# Shaping a minibinder to the surface of SmtA

Target, metallothionein SmtA from Enterobacteriaceae (possibly a single domain of it): MFHAVLEWVADPRSVLQTLWSVLRPGGVLSLMFYNAHGLLMHNMVAGNFDYVQAGMPKKKKRTLSPDYPRDPAQVYLWLEEAGWQILGKTGVRVFHDYLREKHQQRDCYEALLELETRYCRQEPYITLGRYIHVTARKPQSKDKV

Starting minibinder, 72 residues: SNDSALFSMLEAAALMARAADQYDELVGEYGDHSSKMKRARKLWLKAKSYFHKGRYRKARRLLNQVLNILFN

Co-folded model of the target and the binder:
Amino acid sequence: MFHAVLEWVADPRSVLQTLWSVLRPGGVLSLMFYNAHGLLMHNMVAGNFDYVQAGMPKKKKRTLSPDYPRDPAQVYLWLEEAGWQILGKTGVRVFHDYLREKHQQRDCYEALLELETRYCRQEPYITLGRYIHVTARKPQSKDKV
Amino acid sequence: SNDSALFSMLEAAALMARAADQYDELVGEYGDHSSKMKRARKLWLKAKSYFHKGRYRKARRLLNQVLNILFN
């Protein structure tokens, strides 16, 4: 299994093509990316309408926000077009960042973790994740018929 | 040429992501005004500069220092 994180990578298609060439047939890729839908939903829940209307430009001052939020549909298409077989998708923090009362992230940690674990692998909650984790396989070699 | 450089870049990118996520969490809880947090941010931004220049080993070295600051 090989793990790759795309949120700081300018050319993800080139990375996926190279990983394809170096993984053996049956090899597994573990891929993490910053979810543009999660970014949008987080800001909408927070009421940051002007920021969203401005196109959610990268903020610089207080946080180290990722350079490259990505549309999940586009990432899945890149994987499928390159020949990867998607094995599973998991949303990361599918509820956590949307809590009305932020202190609950700590104060209700165990309950939140259980609910995150329960729902993180089913839609629509996967697509609400701040990040999305994908497992994908390079198919086994097949003989031609 | 691609394989070694690619793996170095991906290792650096993963460290950048981990360090940035921890930094942002600590800023959300405690603010960003302490000397500890200011040093972590400066080192992380320096590491990002090396990352953009393709200097992935230098970037990783700095990111390991950032992680040490943020997790200890």

The site combined a hydrophobic patch (target F2, V15, L19 and V22), loops carrying target W8 and L64, and charged residues including target D67, R93 and R106. The binder's first helix ran from the patch across both loops, while its second helix also met W8 and L64.

All structures and binding effects described here were computed, and none was measured in a laboratory. Each mutant was made from the current lead, initially the starting design, and compared with it. Below, residues belong to the binder unless marked as the target's.

## The first helix and the surface around target W8

M16Y/F51A came out behind in the prediction. M16 and F51 had both rested against target W8, one from each helix, and the mutant could not be placed reliably. A rigid tyrosine may have crowded the indole, or alanine may have left it uncovered.

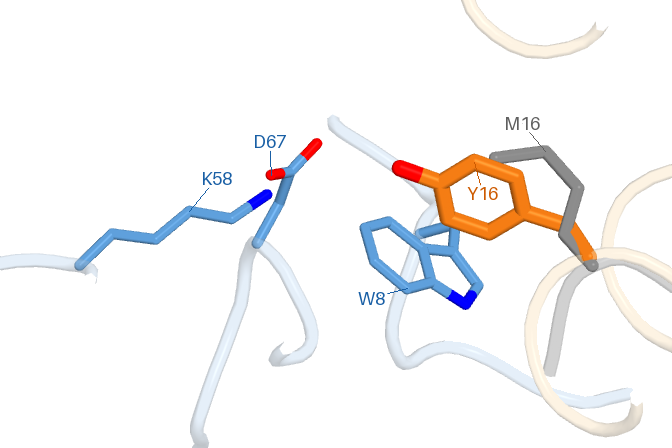
M16Y laid onto the lead's pose near target W8, K58 and D67, with the old side chain gray, the new one orange and target residues blue. Only one of the repeated predictions is pictured each time, with dashes for its possible hydrogen bonds; the text counts only contacts that most of the models share.

With A13E/D24N, computed binding went down sharply, and no dependable complex emerged. A13 had grazed target V5, W8 and V9, a largely nonpolar setting that probably suited glutamate poorly. D24 had touched target T63 and hydrogen-bonded to the backbone of target L64, so replacing its carboxylate may also have mattered.

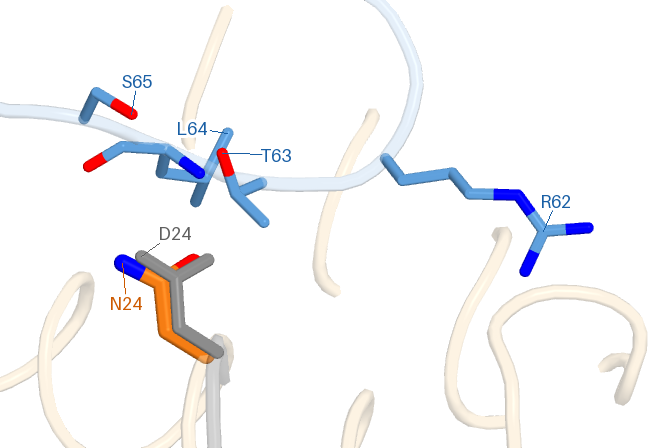
D24N laid onto the lead's pose beside target R62, T63, L64 and S65.

F7N/D24V was predicted to be very harmful, and its binding geometry was uncertain. Asparagine removed the ring that had covered target F2 and V22, while a valine side chain could not reproduce the hydrogen bond made by D24. Either loss could have been responsible.

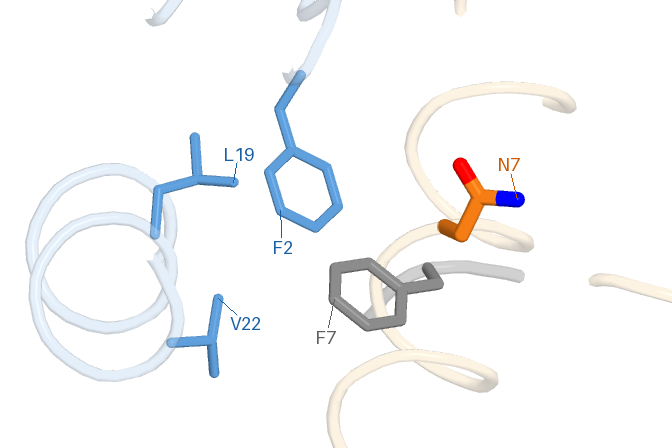
F7N with target F2, L19 and V22.

The modelled interaction got weaker with F7Y/R41M. The binder shifted: Y7 lay against target L113 instead of target F2 and V22, and A17 lost contact with target E7. In the second helix, M41 leaned on target L64, which arginine had only brushed. The tyrosine hydroxyl may have been unwelcome in the hydrophobic patch, though it was not tested alone.

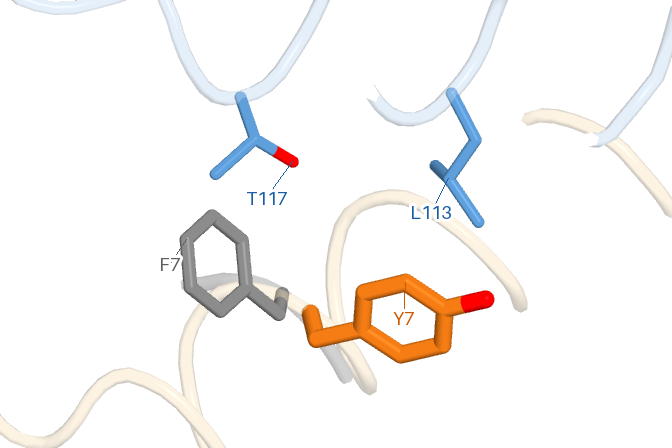
F7Y near target L113 and T117, with the old binder laid onto the new pose.

M16E/A17V fell far behind in the prediction and had no trustworthy placement. M16 had lain against target W8 and A17 against target E7. Glutamate put a charge where a nonpolar chain had met the indole, and branched valine demanded more room than alanine. Either might have disturbed the fit.

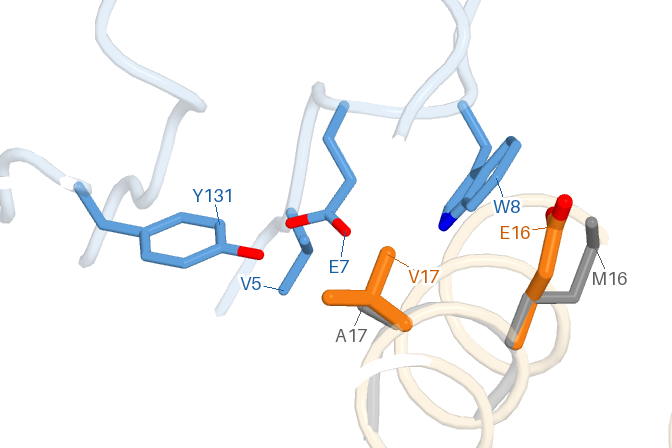
M16E/A17V laid onto the lead's pose near target V5, E7, W8 and Y131.

N2D was predicted to be harmless but brought no gain. Neither side chain, at the start of the first helix, held a steady contact with the target, although distant E29 stopped packing against target R106. The starting design remained the current lead.

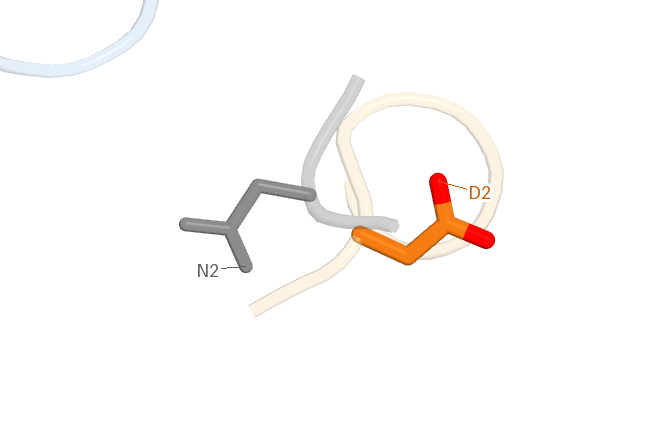
N2D, with no target residue close enough to be drawn.

A17T/A20S came out ahead in the prediction and became the current lead. Where alanine had simply touched target E7, T17 kept that contact, hydrogen-bonded to target E7 and W8, and reached target Y131. S20 stayed against target L64, as A20 had. The new bonds suggested that threonine's hydroxyl had found polar partners within reach, but serine's share could not be separated.

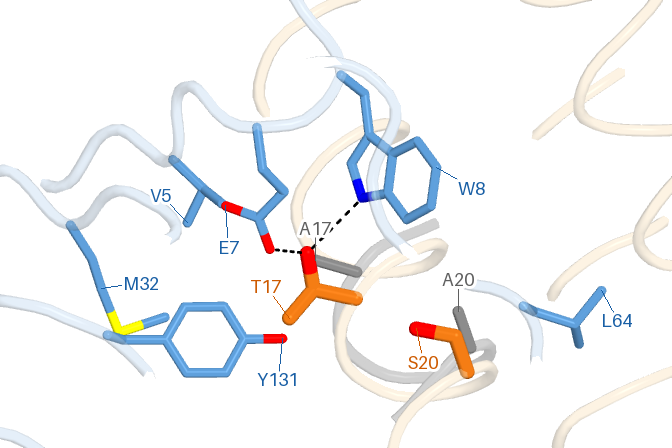
A17T/A20S among target V5, E7, W8, L64 and Y131.

## The two helices at target L64

S1W/R41E left computed binding about the same and was not kept. At the previously unengaged N-terminus, W1 hydrogen-bonded to target S14 and lay across target S14, V15 and T18. E41 settled against target L64, where arginine had made only glancing contact, and S20 gained a hydrogen bond to that leucine's backbone. The added contacts did not explain the lack of improvement.

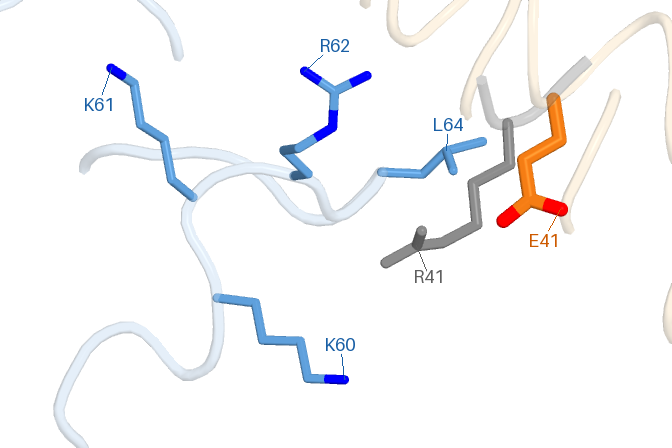
R41E beside target K60, K61, R62 and L64.

W44F made the modelled interaction stronger and was carried forward. From the second helix, phenylalanine contacted target W8 and L64, just as tryptophan had. Elsewhere, S20 gained contact with target W8 and a hydrogen bond to the backbone of target L64, and D21 formed a salt bridge with target R93, while L6 lost target V15. The smaller ring probably let the neighboring helix seat better.

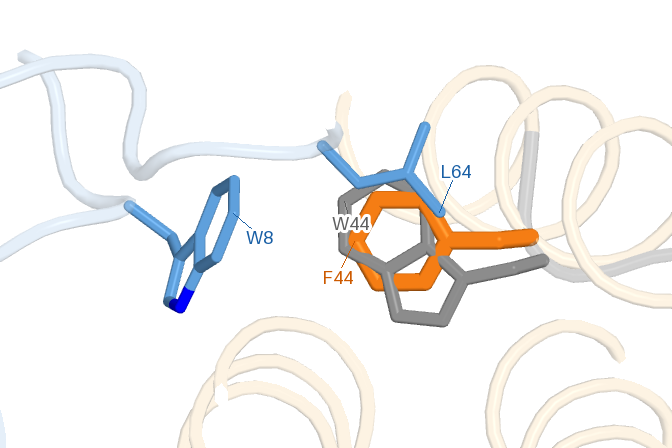
W44F with target W8 and L64.

Y23V/R41Y was expected to hurt considerably. Both positions still touched target L64, and Y41 added a hydrogen bond to the backbone of target R62. However, D32 lost its salt bridge to that arginine, and L45 parted from target L64. These losses, perhaps with thinner coverage from valine, apparently outweighed both the new bond and the separation of K48 from the like-charged target K58.

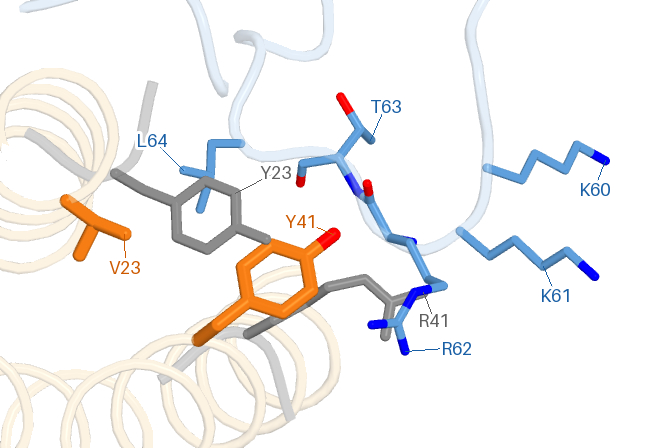
Y23V/R41Y along target residues K60 to L64.

Computed binding dropped steeply for A13D/R41Y, which could not be positioned with confidence. In the lead, A13 had skimmed target V5 and W8, and R41 had rested on target L64. Because the previous mutant retained a defined complex with Y41, suspicion fell on placing a carboxylate at position 13, although tyrosine may have added to the damage.

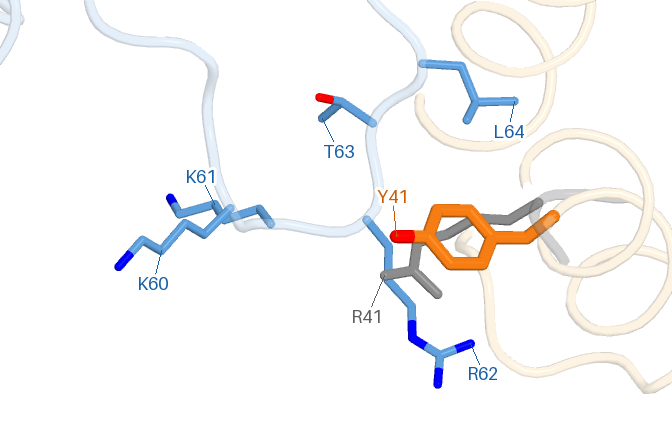
R41Y near target K60, K61, R62, T63 and L64.

## The hydrophobic patch around target F2

L6V/E25Y was predicted to be helpful and became the current lead. L6 had contacted target T18 and L19, whereas the shorter V6 reached only the threonine. Meanwhile, F7 gained contact with target V22, and L10 with target V15 and L19. Position 25, farther along the first helix, had no lasting target contact before or after. Trimming residue 6 plausibly let its neighbors settle into the patch, but an indirect effect of Y25 remained possible.

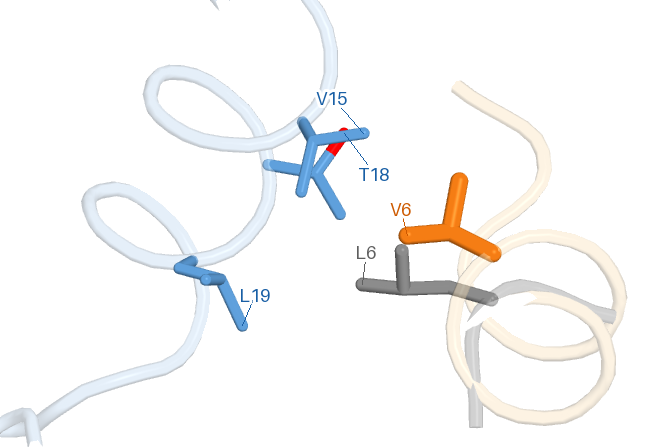
L6V with target V15, T18 and L19.

With F7L/F51Y, computed binding went up, and both mutations joined the lead. L7 held on to target F2 but gave up target V22, and D3 came against target T18. Y51 preserved the ring contact with target W8 and added a hydrogen bond to its backbone. Gaining a polar bond without sacrificing packing was a likely benefit, though neither mutation was tried alone.

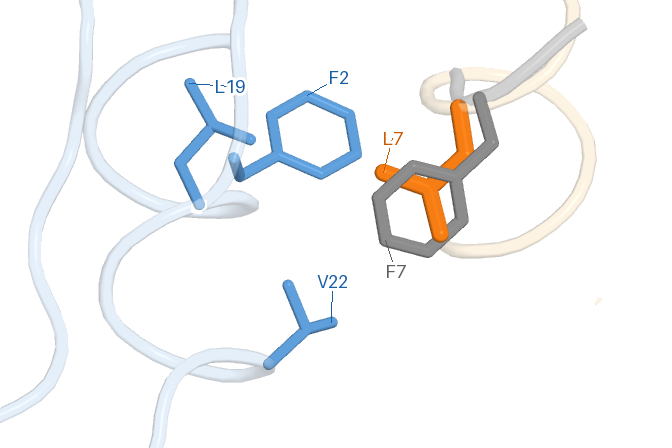
F7L beside target F2, L19 and V22.

N2S/D3P came out level in the prediction, so the lead was unchanged. Position 2 still had no steady partner, and P3 kept the aspartate's contact with target V22 while losing that with target T18. Proline is often tolerated in a helix's first turn, which may explain the lack of a penalty.

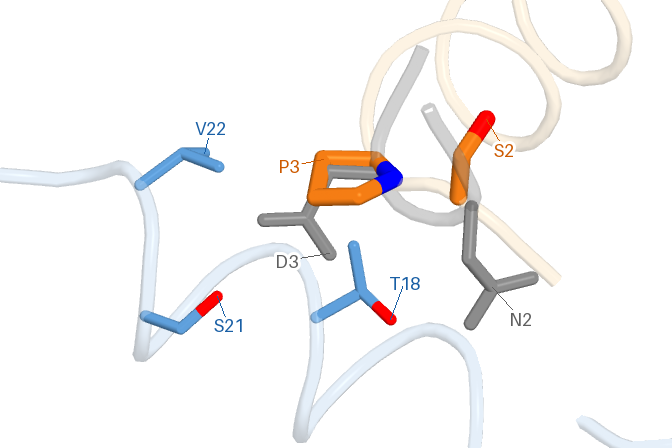
N2S/D3P near target T18, S21 and V22.

The modelled interaction became much weaker with L10F/F44L. F10 touched the same residues as leucine, target F2, A4, V15 and L19, while L44 kept target L64 but lost target W8. D3 also left target T18. New contacts from M9, K48 and H52, to target V15, T63 and D67 respectively, did not compensate. The cause may have been a missing aromatic contact at 44, excess bulk at 10, or both.

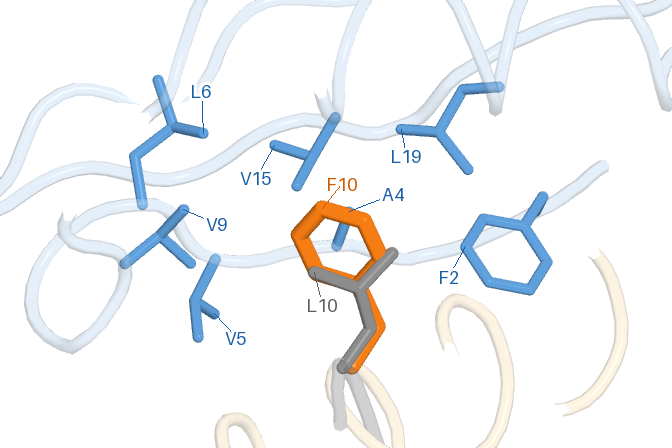
L10F among target F2, A4, V15 and L19.

## Target E7 and W8, and the edge at D67

M16V/T17A was predicted to be strongly harmful. V16 still met target W8, but A17 touched only target V5, giving up the hydrogen bonds to target E7 and W8 and the contact with target Y131. Packing was also lost between A13 and target W8, and between D21 and target Y131. This supported a role for the threonine hydroxyl, although shortening M16 could have contributed.

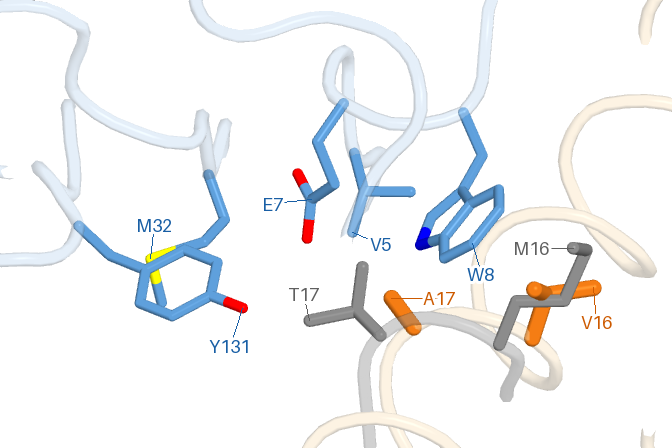
M16V/T17A with target V5, E7, W8 and Y131.

A13F/T17V came out far behind in the prediction, with no reliable arrangement of the complex. A13 had sat directly against target W8, probably leaving little room for a phenyl ring. Valine resembles threonine in shape but lacks the hydroxyl for bonding to target E7 and W8. Crowding and lost hydrogen bonds were both credible causes.

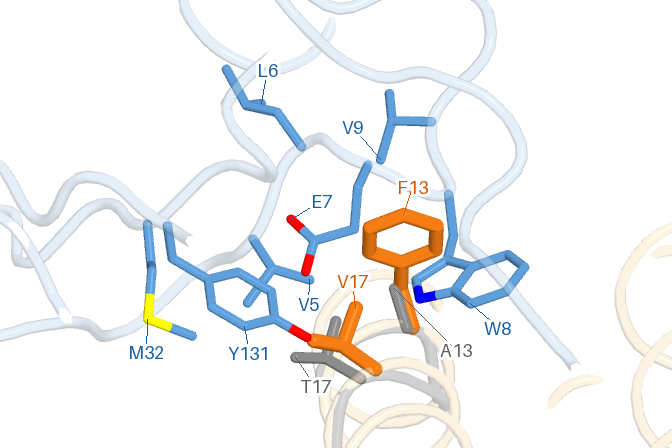
A13F/T17V laid onto the lead's pose near target V5, E7, W8, V9 and Y131.

H52K/G54K was expected neither to help nor to hurt, and was not adopted. In the second helix, K52 only skirted target D67, as histidine had, and position 54 in the following loop remained unengaged. The added positive charges apparently found no close partner.

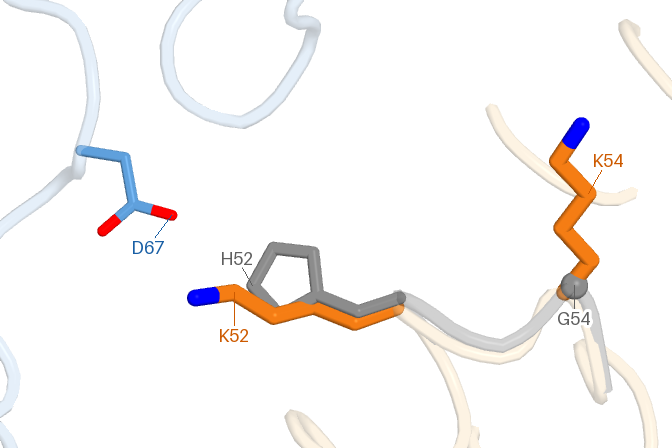
H52K/G54K with target D67.

## The whole interface

The best design carried L6V/F7L/A17T/A20S/E25Y/W44F/F51Y and came out far ahead of the starting design in the prediction, with a confidently modelled interface.

Final sequence: SNDSAVLSMLEAAALMTRASDQYDYLVGEYGDHSSKMKRARKLFLKAKSYYHKGRYRKARRLLNQVLNILFN

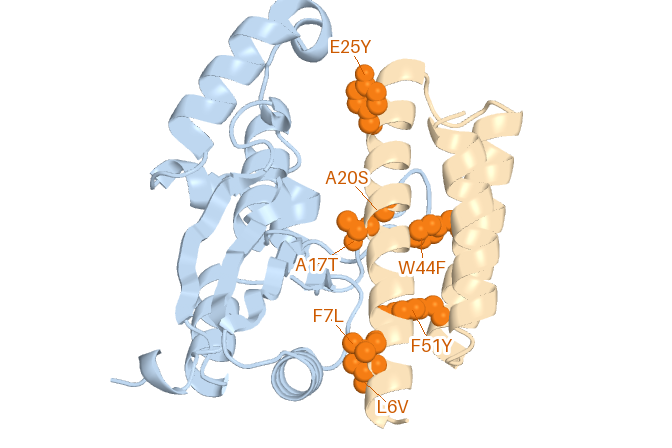
The final complex, with the target pale blue, the binder pale orange and side chains that differ from the start as orange spheres.

The predictions favored a binder that surrounded target W8 with a small A13, a flexible nonpolar M16 and the aromatic rings of F44 and Y51. At position 44, phenylalanine was preferred to tryptophan, the only gain traced to a single mutation. Hydroxyl groups were favored where partners lay close: T17 at target E7 and W8, S20 at the backbone of target L64, and Y51 at the backbone of target W8. Aliphatic V6, L7 and L10 suited the hydrophobic patch and its rim, while Y23, R41, F44 and L45 gathered around target L64. D21, E29 and K48 supplied complementary charges for target R93, R106 and D67, respectively.

Judging from paired mutations, the predictions disfavored acidic or bulky residues at 13, side chains with polar groups at 7, loss of the hydroxyl at 17, and the replacements tried for M16 and D24. They also argued against enlarging L10 while removing the ring at 44, and against shrinking Y23 while placing tyrosine at 41. Overall, they favored modestly sized side chains and well-placed hydrogen bonds at the center of the site over additions at its edges.